# Reading a nanobody interface, swap by swap

The binder covers a mostly helical surface of the DUF2767 domain-containing protein from Budvicia aquatica, where exposed isoleucines lie among polar and acidic side chains. It is a nanobody, numbered sequentially rather than by an antibody scheme.

Target: MVAFPFSGNATIHHSLFILFVIYGRVMMSIENIKFMQDERCRIIGKAVCRLNTLGMEISRETIINTLHILISETDDVKLQQGIQQSIDMFIITNGKFN

Starting binder: QVQLQESGGGLVQAGGSLRLSCVASGRISSFSSMVWFRQAPGKERKFVAAITRVGISYAESVKGRFTISRDNAKNTVHLQMNSLKPEDTAVYYCHSFDSVTGSKYWGKGTQVTVSS

This is the structural model for those sequences.
Amino acid sequence: MVAFPFSGNATIHHSLFILFVIYGRVMMSIENIKFMQDERCRIIGKAVCRLNTLGMEISRETIINTLHILISETDDVKLQQGIQQSIDMFIITNGKFN
Amino acid sequence: QVQLQESGGGLVQAGGSLRLSCVASGRISSFSSMVWFRQAPGKERKFVAAITRVGISYAESVKGRFTISRDNAKNTVHLQMNSLKPEDTAVYYCHSFDSVTGSKYWGKGTQVTVSS
């Protein structure tokens, strides 16, 4: 077997570049997931604070109801989308098809 | 342009039933979320029921008595209201929210009055 004259330099450089791109995409995805989890918690906190201020029961259903009200009260599209995502996750994860 | 039109309100005796309809016209190609709210005079608007891409939600005060449904063929959302109580007296509003565009639309409301 020939000691690889082509070998490693060009192929290794190309492979390291591809691994670097893949690593960068994975790290961006992890950061996005963490940001969305934090935003969801903040939005749910807004609903809980509102319920508590009004003296209302805090439950899965009253939180969902309050989130629908909050969507109707804002024109901030990013906030509206985050609130809708929070509603969807409540429906999917715990109420499991009410 | 998109317009929401509620219908089916009226006066009914306690224990009776009403069926509300909300017809969307214009360019809503799909209803991503449709919500019924209600508002009694001098009170804050309250959530009644919603139908979204992933499921249906009800206010506790109407659960088991009200049913929300969607007729995609007619671009219409319904609220079947059974076992009505005087506390259900309010103007009922249909609300549409498109989570992709952020567009929101309100209907003009339909009066529901439940007498003792």

Every structure and binding effect described here is computed, not measured. Each round changes the binder and compares it with the reference, the best design so far.

## Round 1

Ile56 in CDR2 has no steady contact, and Val100 in CDR3 grazes target Gln81. Is Ile56Tyr + Val100Pro predicted to raise affinity, lower it or neither?

Result: Predicted affinity is about the same, and the starting design stays. Tyr56 only brushes target Ile91 and Pro100 brushes Gln81, so both seem peripheral. A new hydrogen bond from binder Ser57 to target His68 brings no evident gain.

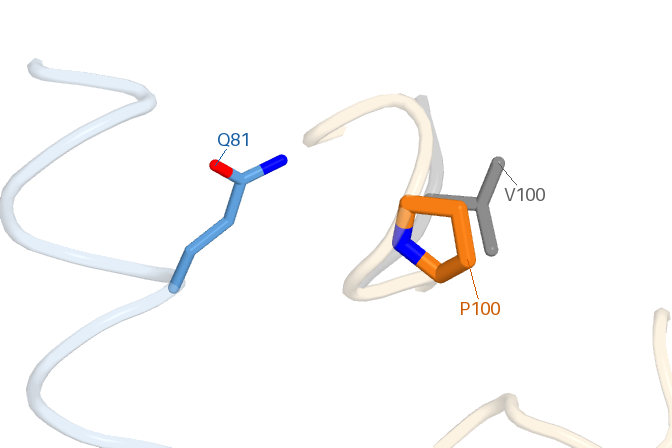
Val100Pro beside target Gln81, with the old side chain gray, the new one orange and target residues blue. Throughout, dashed lines are the polar contacts of just the one model drawn; some don't hold up in repeat predictions, and the text doesn't count them.

## Round 2

In CDR2, Thr52 lightly touches target His68, Gln84, Asp88 and Ile91, while Tyr58 grazes Asn65. Is Thr52Asp + Tyr58Phe bad news for binding?

Result: No, predicted binding rises sharply, and this becomes the reference. Asp52 hydrogen-bonds to target His68 and Gln84 and rests against Ile91. Phe58's backbone bonds to Asn65, and binder Val35 meets His68. These contacts probably outweigh repulsion between Asp52 and target Asp88, though neither swap can claim the gain alone.

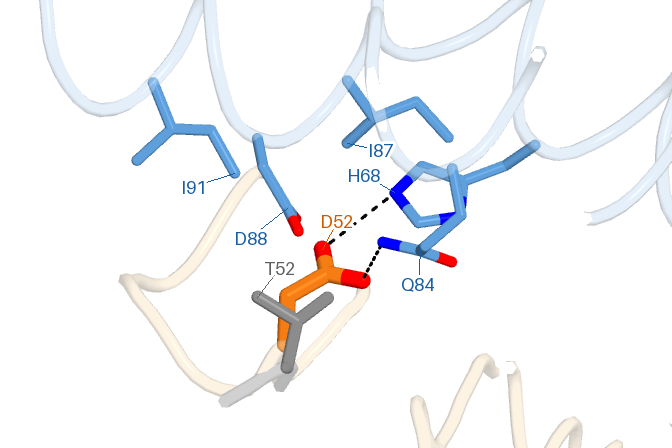
Thr52Asp among target His68, Gln84, Asp88 and Ile91.

## Round 3

In CDR2, Gly55 skims target Ile91, and Ser57 skims Ile64, Asn65 and Ile91. Does Gly55Ile + Ser57Val bind less well than the reference?

Result: Yes, far less well in the prediction, so both swaps are dropped. No reliable binding pose emerges. Side chains that branch next to the backbone may restrict the loop's shape.

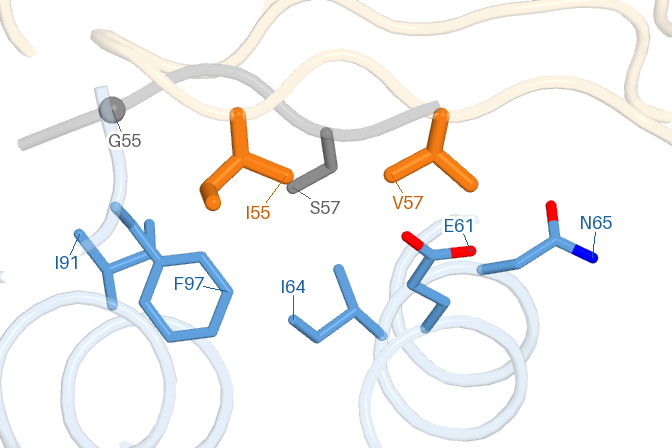
Gly55Ile + Ser57Val near target Ile64, Asn65 and Ile91.

## Round 4

Arg53 in CDR2 now only grazes target Asp88, and Gly55 lies by Ile91. Does Arg53Asn + Gly55Val leave binding intact?

Result: No, predicted binding is badly impaired, and the reference holds. The binder's placement is uncertain. Removing a positive charge near target Asp88 could matter, as could another branched residue at 55.

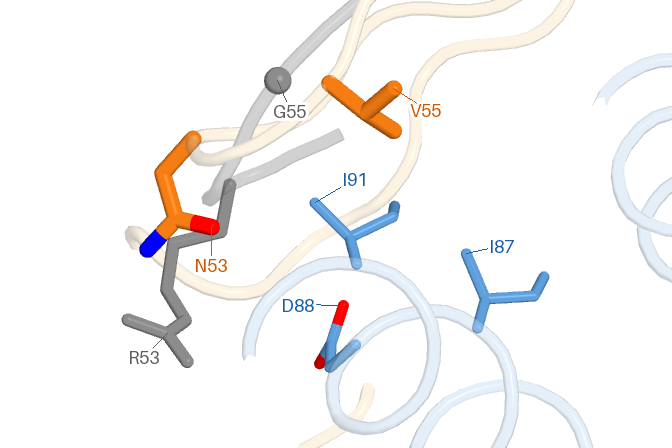
Arg53Asn + Gly55Val near target Ile87, Asp88 and Ile91.

## Round 5

Val54 in CDR2 lies against target Asp88, Ile91 and Ile92, while Ser57 makes only light contacts. Does Val54Leu + Ser57Gly sacrifice binding strength?

Result: Yes, much of the predicted strength goes, and the pair is discarded. Without a trustworthy pose the cause is unclear: leucine may fit poorly, or glycine may loosen the loop.

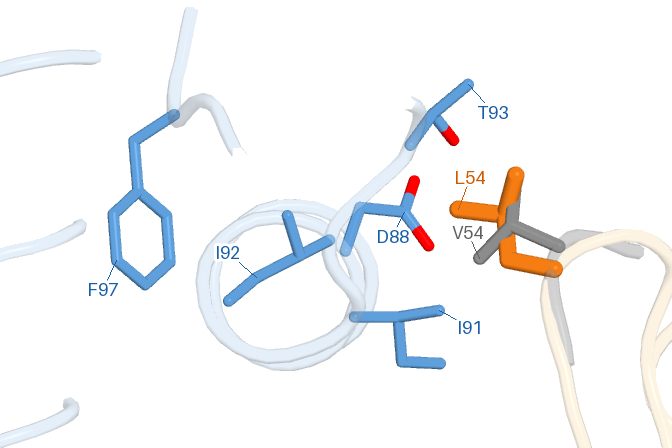
Val54Leu near target Asp88, Ile91 and Ile92.

## Round 6

Asp52 hydrogen-bonds to target His68 and Gln84, and Arg53 brushes Asp88. How would you classify the effect of Asp52Arg + Arg53His on affinity?

Result: It is predicted to reduce affinity and is not kept. Arg52 forms a salt bridge with target Asp88, but Asp52's hydrogen bonds vanish and His53 finds no steady partner. Binder Ser33 and Val35 also lose hold of Gln84 and His68. Matching one charge apparently cannot repay those losses.

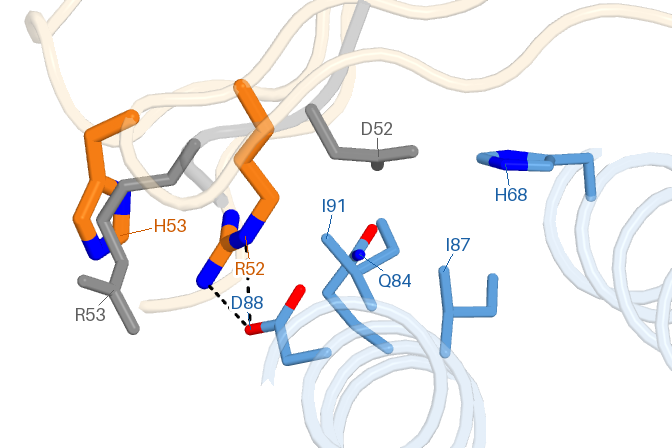
Asp52Arg + Arg53His near target His68, Gln84 and Asp88.

## Round 7

Gly55 grazes target Ile91. Ser99 in CDR3 makes a backbone hydrogen bond with Gln81 and leans on Gln84. Does Gly55Glu + Ser99Asn spell trouble for binding?

Result: Yes, predicted binding suffers greatly, and the reference stands. No pose is dependable. Glutamate may be unwelcome on this acidic surface, or asparagine may crowd the target's glutamines.

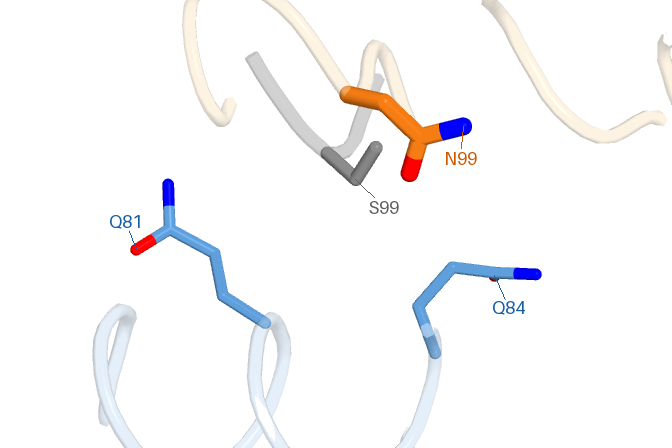
Ser99Asn near target Gln81 and Gln84, with the variant laid onto the earlier design's pose.

## Round 8

In CDR2, Ile56 lacks a steady partner and Ala59 just reaches target Asn65. Is Ile56Asp + Ala59Gly a weaker binder than the reference?

Result: No, it is predicted to bind about as well, and the reference stays. Asp56 remains unengaged and Gly59 still grazes Asn65, though binder Ser33 loses its bond to target Gln84. Position 56 probably tolerates variety because it contributes so little contact.

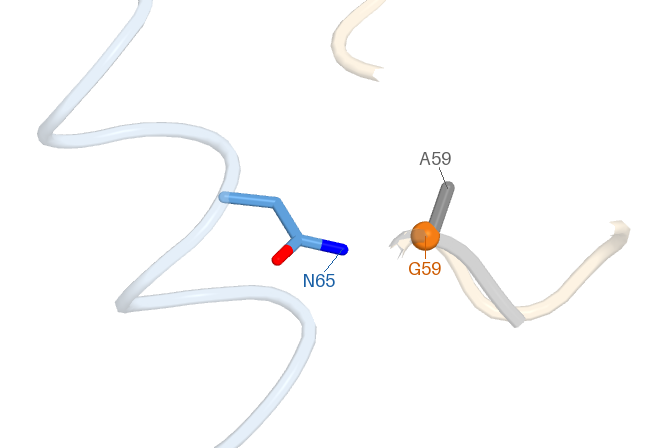
Ala59Gly beside target Asn65.

## Round 9

In CDR3, Phe97 sits against target Ile71, Gln80 and Gln84, while Gly102 skims Val77 and Gln80. Does binding survive Phe97Tyr + Gly102Thr?

Result: Yes, predicted binding improves, and both swaps carry forward. Tyr97 keeps the ring's contacts and adds a hydrogen bond to target Gln81's backbone. Thr102 settles against Val77 and Gln81. Together these likely outweigh the contacts lost by binder Ser33, Phe37 and Lys104.

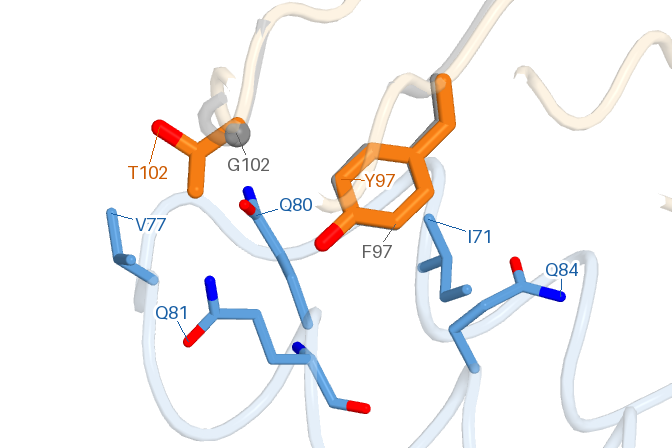
Phe97Tyr + Gly102Thr among target Ile71, Val77, Gln80, Gln81 and Gln84.

## Round 10

Asp52 bonds to target His68 and Gln84, and Tyr97 covers Ile71, Gln80 and Gln84. Does Asp52Gly + Tyr97Trp cost binding strength?

Result: Yes, the predicted cost is large, and neither swap is kept. The complex has no convincing pose. Glycine cannot make aspartate's side-chain bonds, and tryptophan may be too bulky for its site.

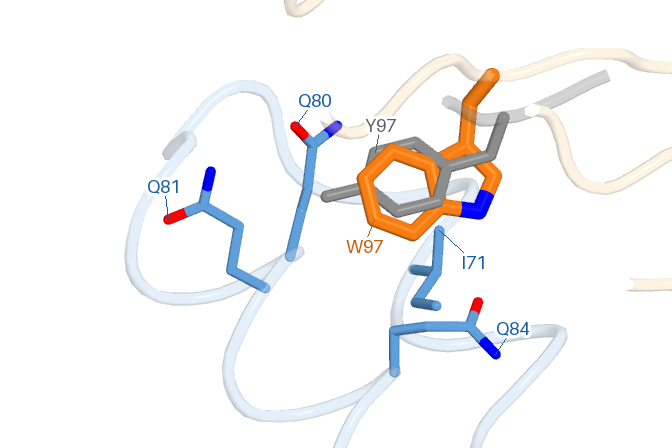
Tyr97Trp near target Ile71, Gln80, Gln81 and Gln84.

## Round 11

Val35 in CDR1 rests on target His68, while Ser57 brushes Ile64, His68 and Ile91. Does Val35Ile + Ser57Ala enhance affinity, reduce it or leave it alone?

Result: It greatly reduces predicted affinity, so the reference holds. Placement is again uncertain. Isoleucine may crowd target His68. Valine, glycine and alanine at 57 all lack serine's hydroxyl, which may matter, but each came with another swap.

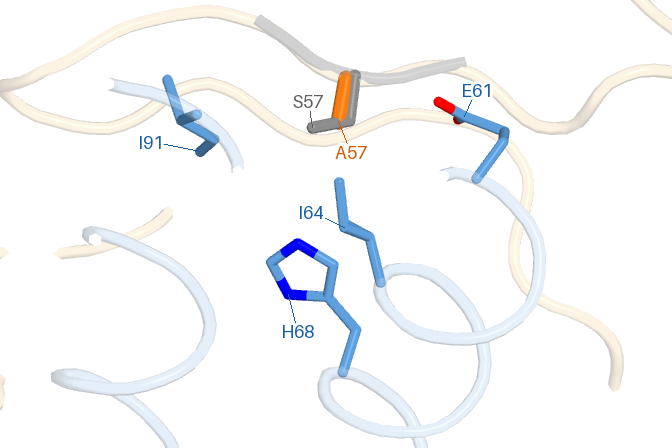
Ser57Ala near target Glu61, Ile64, His68 and Ile91.

## Round 12

Asp52 and Tyr97 both contact target Gln84, and also reach His68 and Ile71, respectively. Is Asp52Tyr + Tyr97Gly bad for binding?

Result: Yes, predicted binding falls steeply, and the pair is dropped. No credible pose is found. A ring at 52 may overfill a tight polar site, while glycine at 97 would leave target Ile71 less covered.

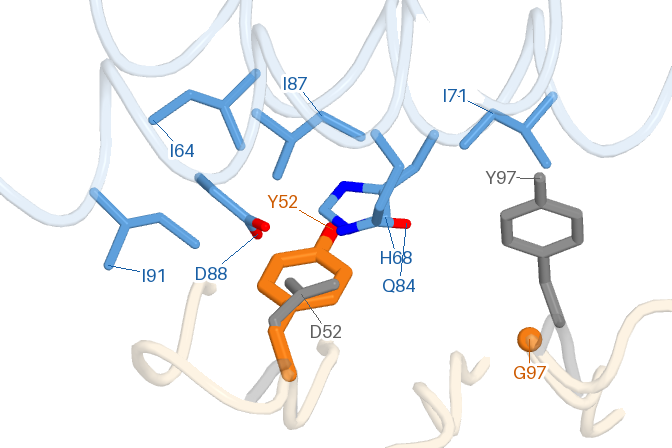
Asp52Tyr + Tyr97Gly near target His68, Ile71 and Gln84, overlaid on the earlier design's pose.

## Round 13

Val35 touches target His68, and Asp52 hydrogen-bonds to it. Does Val35Asn + Asp52Leu bind less well than the reference?

Result: Yes, it is expected to bind far less well and is set aside. The pose is unreliable. A nonpolar contact turns polar and a hydrogen-bonding residue turns nonpolar, so either could upset the fit around His68.

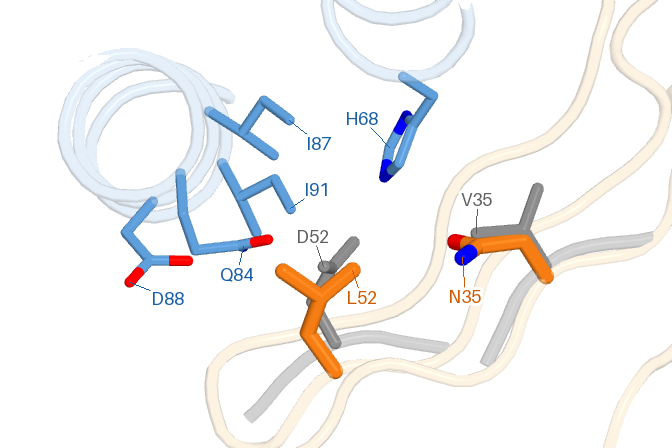
Val35Asn + Asp52Leu near target His68, Gln84 and Asp88, overlaid on the earlier design's pose.

## Round 14

In this reference, Arg53 forms a salt bridge with target Asp88, and Ala59 grazes Asn65. Does Arg53Tyr + Ala59Gly keep binding intact?

Result: No, modelled binding is severely impaired, and the reference stays. Tyr53 has no steady contact, and binder Asp52 loses its hold on target His68 and Ile91. Gly59 still grazes Asn65 and was tolerated in round 8, so arginine's removal is the likelier cause. Its charge may offset Asp52's closeness to target Asp88.

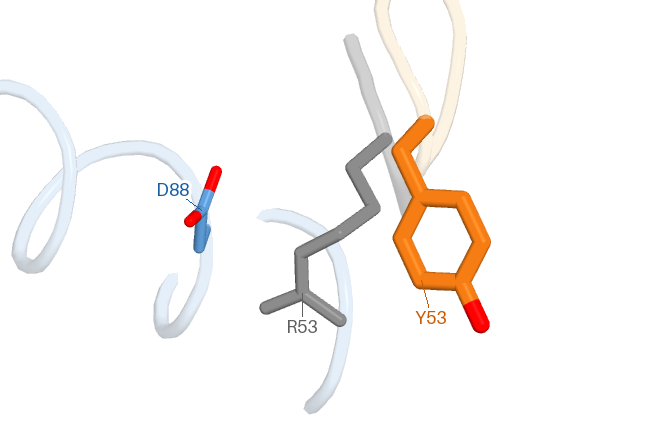
Arg53Tyr beside target Asp88.

## Round 15

Asp52 bonds to target His68 and Gln84 while lying close to Asp88, and Gly55 skims Ile91. Does Asp52Asn + Gly55Asn give up binding strength?

Result: No, predicted strength is about preserved, and the reference is unchanged. Asn52 sheds both the hydrogen bonds and the repulsion, while Asn55 packs against target Ile91. Binder Ser57 and Phe58 gain bonds to Asn65 and Glu61, respectively, but Tyr97 loses its bond to Gln81. Gains and losses seem to cancel.

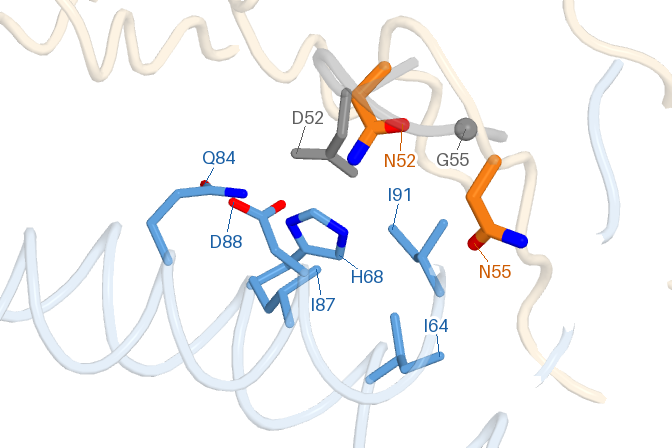
Asp52Asn + Gly55Asn near target His68, Gln84, Asp88 and Ile91.

## Round 16

Gly55 only brushes target Ile91, and Ser103 in CDR3 has no steady partner. Is Gly55His + Ser103Lys affinity-enhancing, affinity-reducing or neutral?

Result: Predicted affinity is enhanced, making this the reference. His55 lies against both target Ile64 and Ile91, and binder Ser57 bonds to Asn65. Asp52 now packs against His68 instead of bonding to it, and Val54 loses contact with Asp88 and Ile91. The ring spanning the isoleucines is a plausible explanation, although Lys103, which makes no steady contact, could help through its charge.

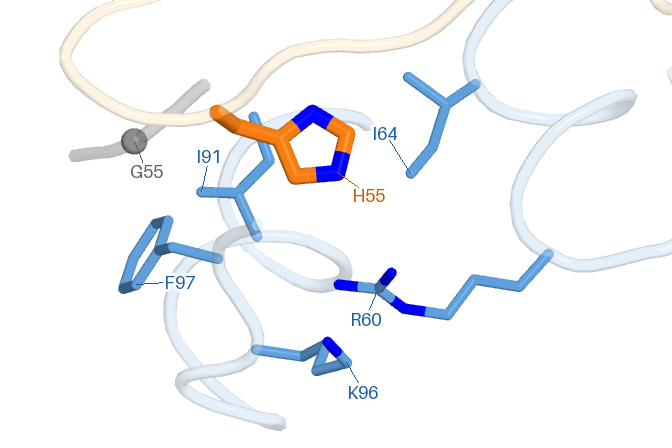
Gly55His near target Arg60, Ile64 and Ile91.

## Round 17

His55 spans target Ile64 and Ile91, and Ala59 grazes Asn65. Is His55Gln + Ala59Ser bad news for binding?

Result: Yes, predicted binding drops sharply, and both swaps are discarded. Gln55 keeps target Ile91 but misses Ile64, and binder Asp52 slips off His68. Ser59 grazes Asn65 as alanine did, so the missing ring is the more likely cause.

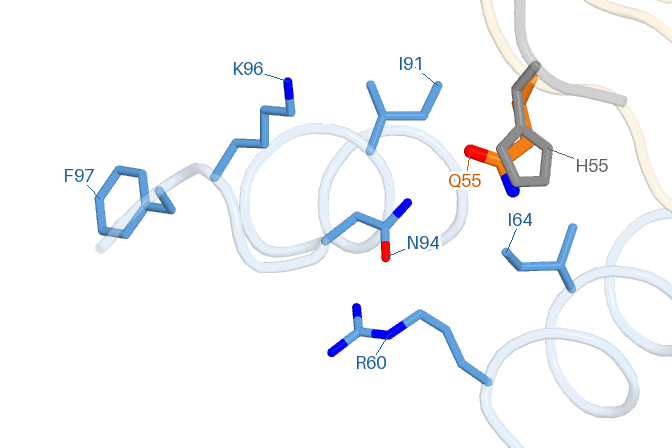
His55Gln near target Arg60, Ile64 and Ile91.

## What this target wants

The best design comes from round 16 and carries Thr52Asp + Gly55His + Tyr58Phe + Phe97Tyr + Gly102Thr + Ser103Lys. It is predicted to bind far better than the start, with a confidently modelled interface.

Final binder: QVQLQESGGGLVQAGGSLRLSCVASGRISSFSSMVWFRQAPGKERKFVAAIDRVHISFAESVKGRFTISRDNAKNTVHLQMNSLKPEDTAVYYCHSYDSVTTKKYWGKGTQVTVSS

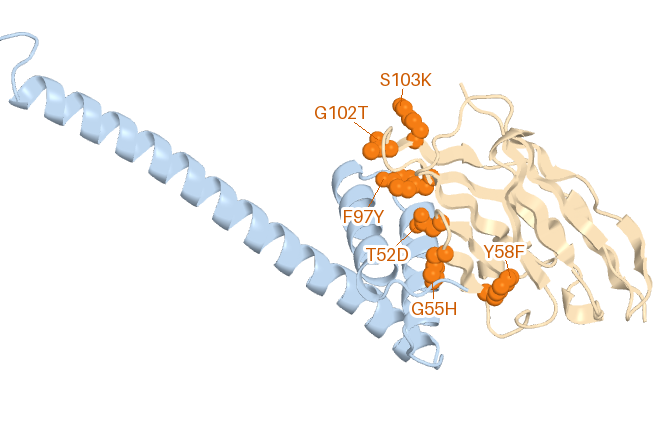
The final complex, with the target pale blue, the binder pale orange and side chains that differ from the start as orange spheres.

In CDR2, the predictions favor a compact polar residue at 52, such as aspartate, facing target His68 and Gln84. Beside it they favor Arg53 paired with Asp88, a histidine ring at 55 across Ile64 and Ile91, and Ser57 and the Phe58 backbone bonding to Asn65. In CDR3, they favor Tyr97 over target Ile71, Gln80 and Gln84, together with a small threonine at 102 against Val77 and Gln81.

Unchanged residues supply the rest. Binder Val35 and Ala50 meet target His68, the aromatic Phe37, Phe47 and Trp106 cover the stretch from Asn65 to Ser72, and Lys63 and Lys104 pair with target Glu61 and Asp75.

Binder positions 56 and 100 appear tolerant. The predictions disfavor replacing Val35, Arg53 or Ser57, putting glycine or a bulky residue at 52, using glycine or tryptophan at 97, and placing isoleucine, valine, glutamate or glutamine at 55. Each of these warnings comes from paired swaps, so blame on any single residue remains an inference.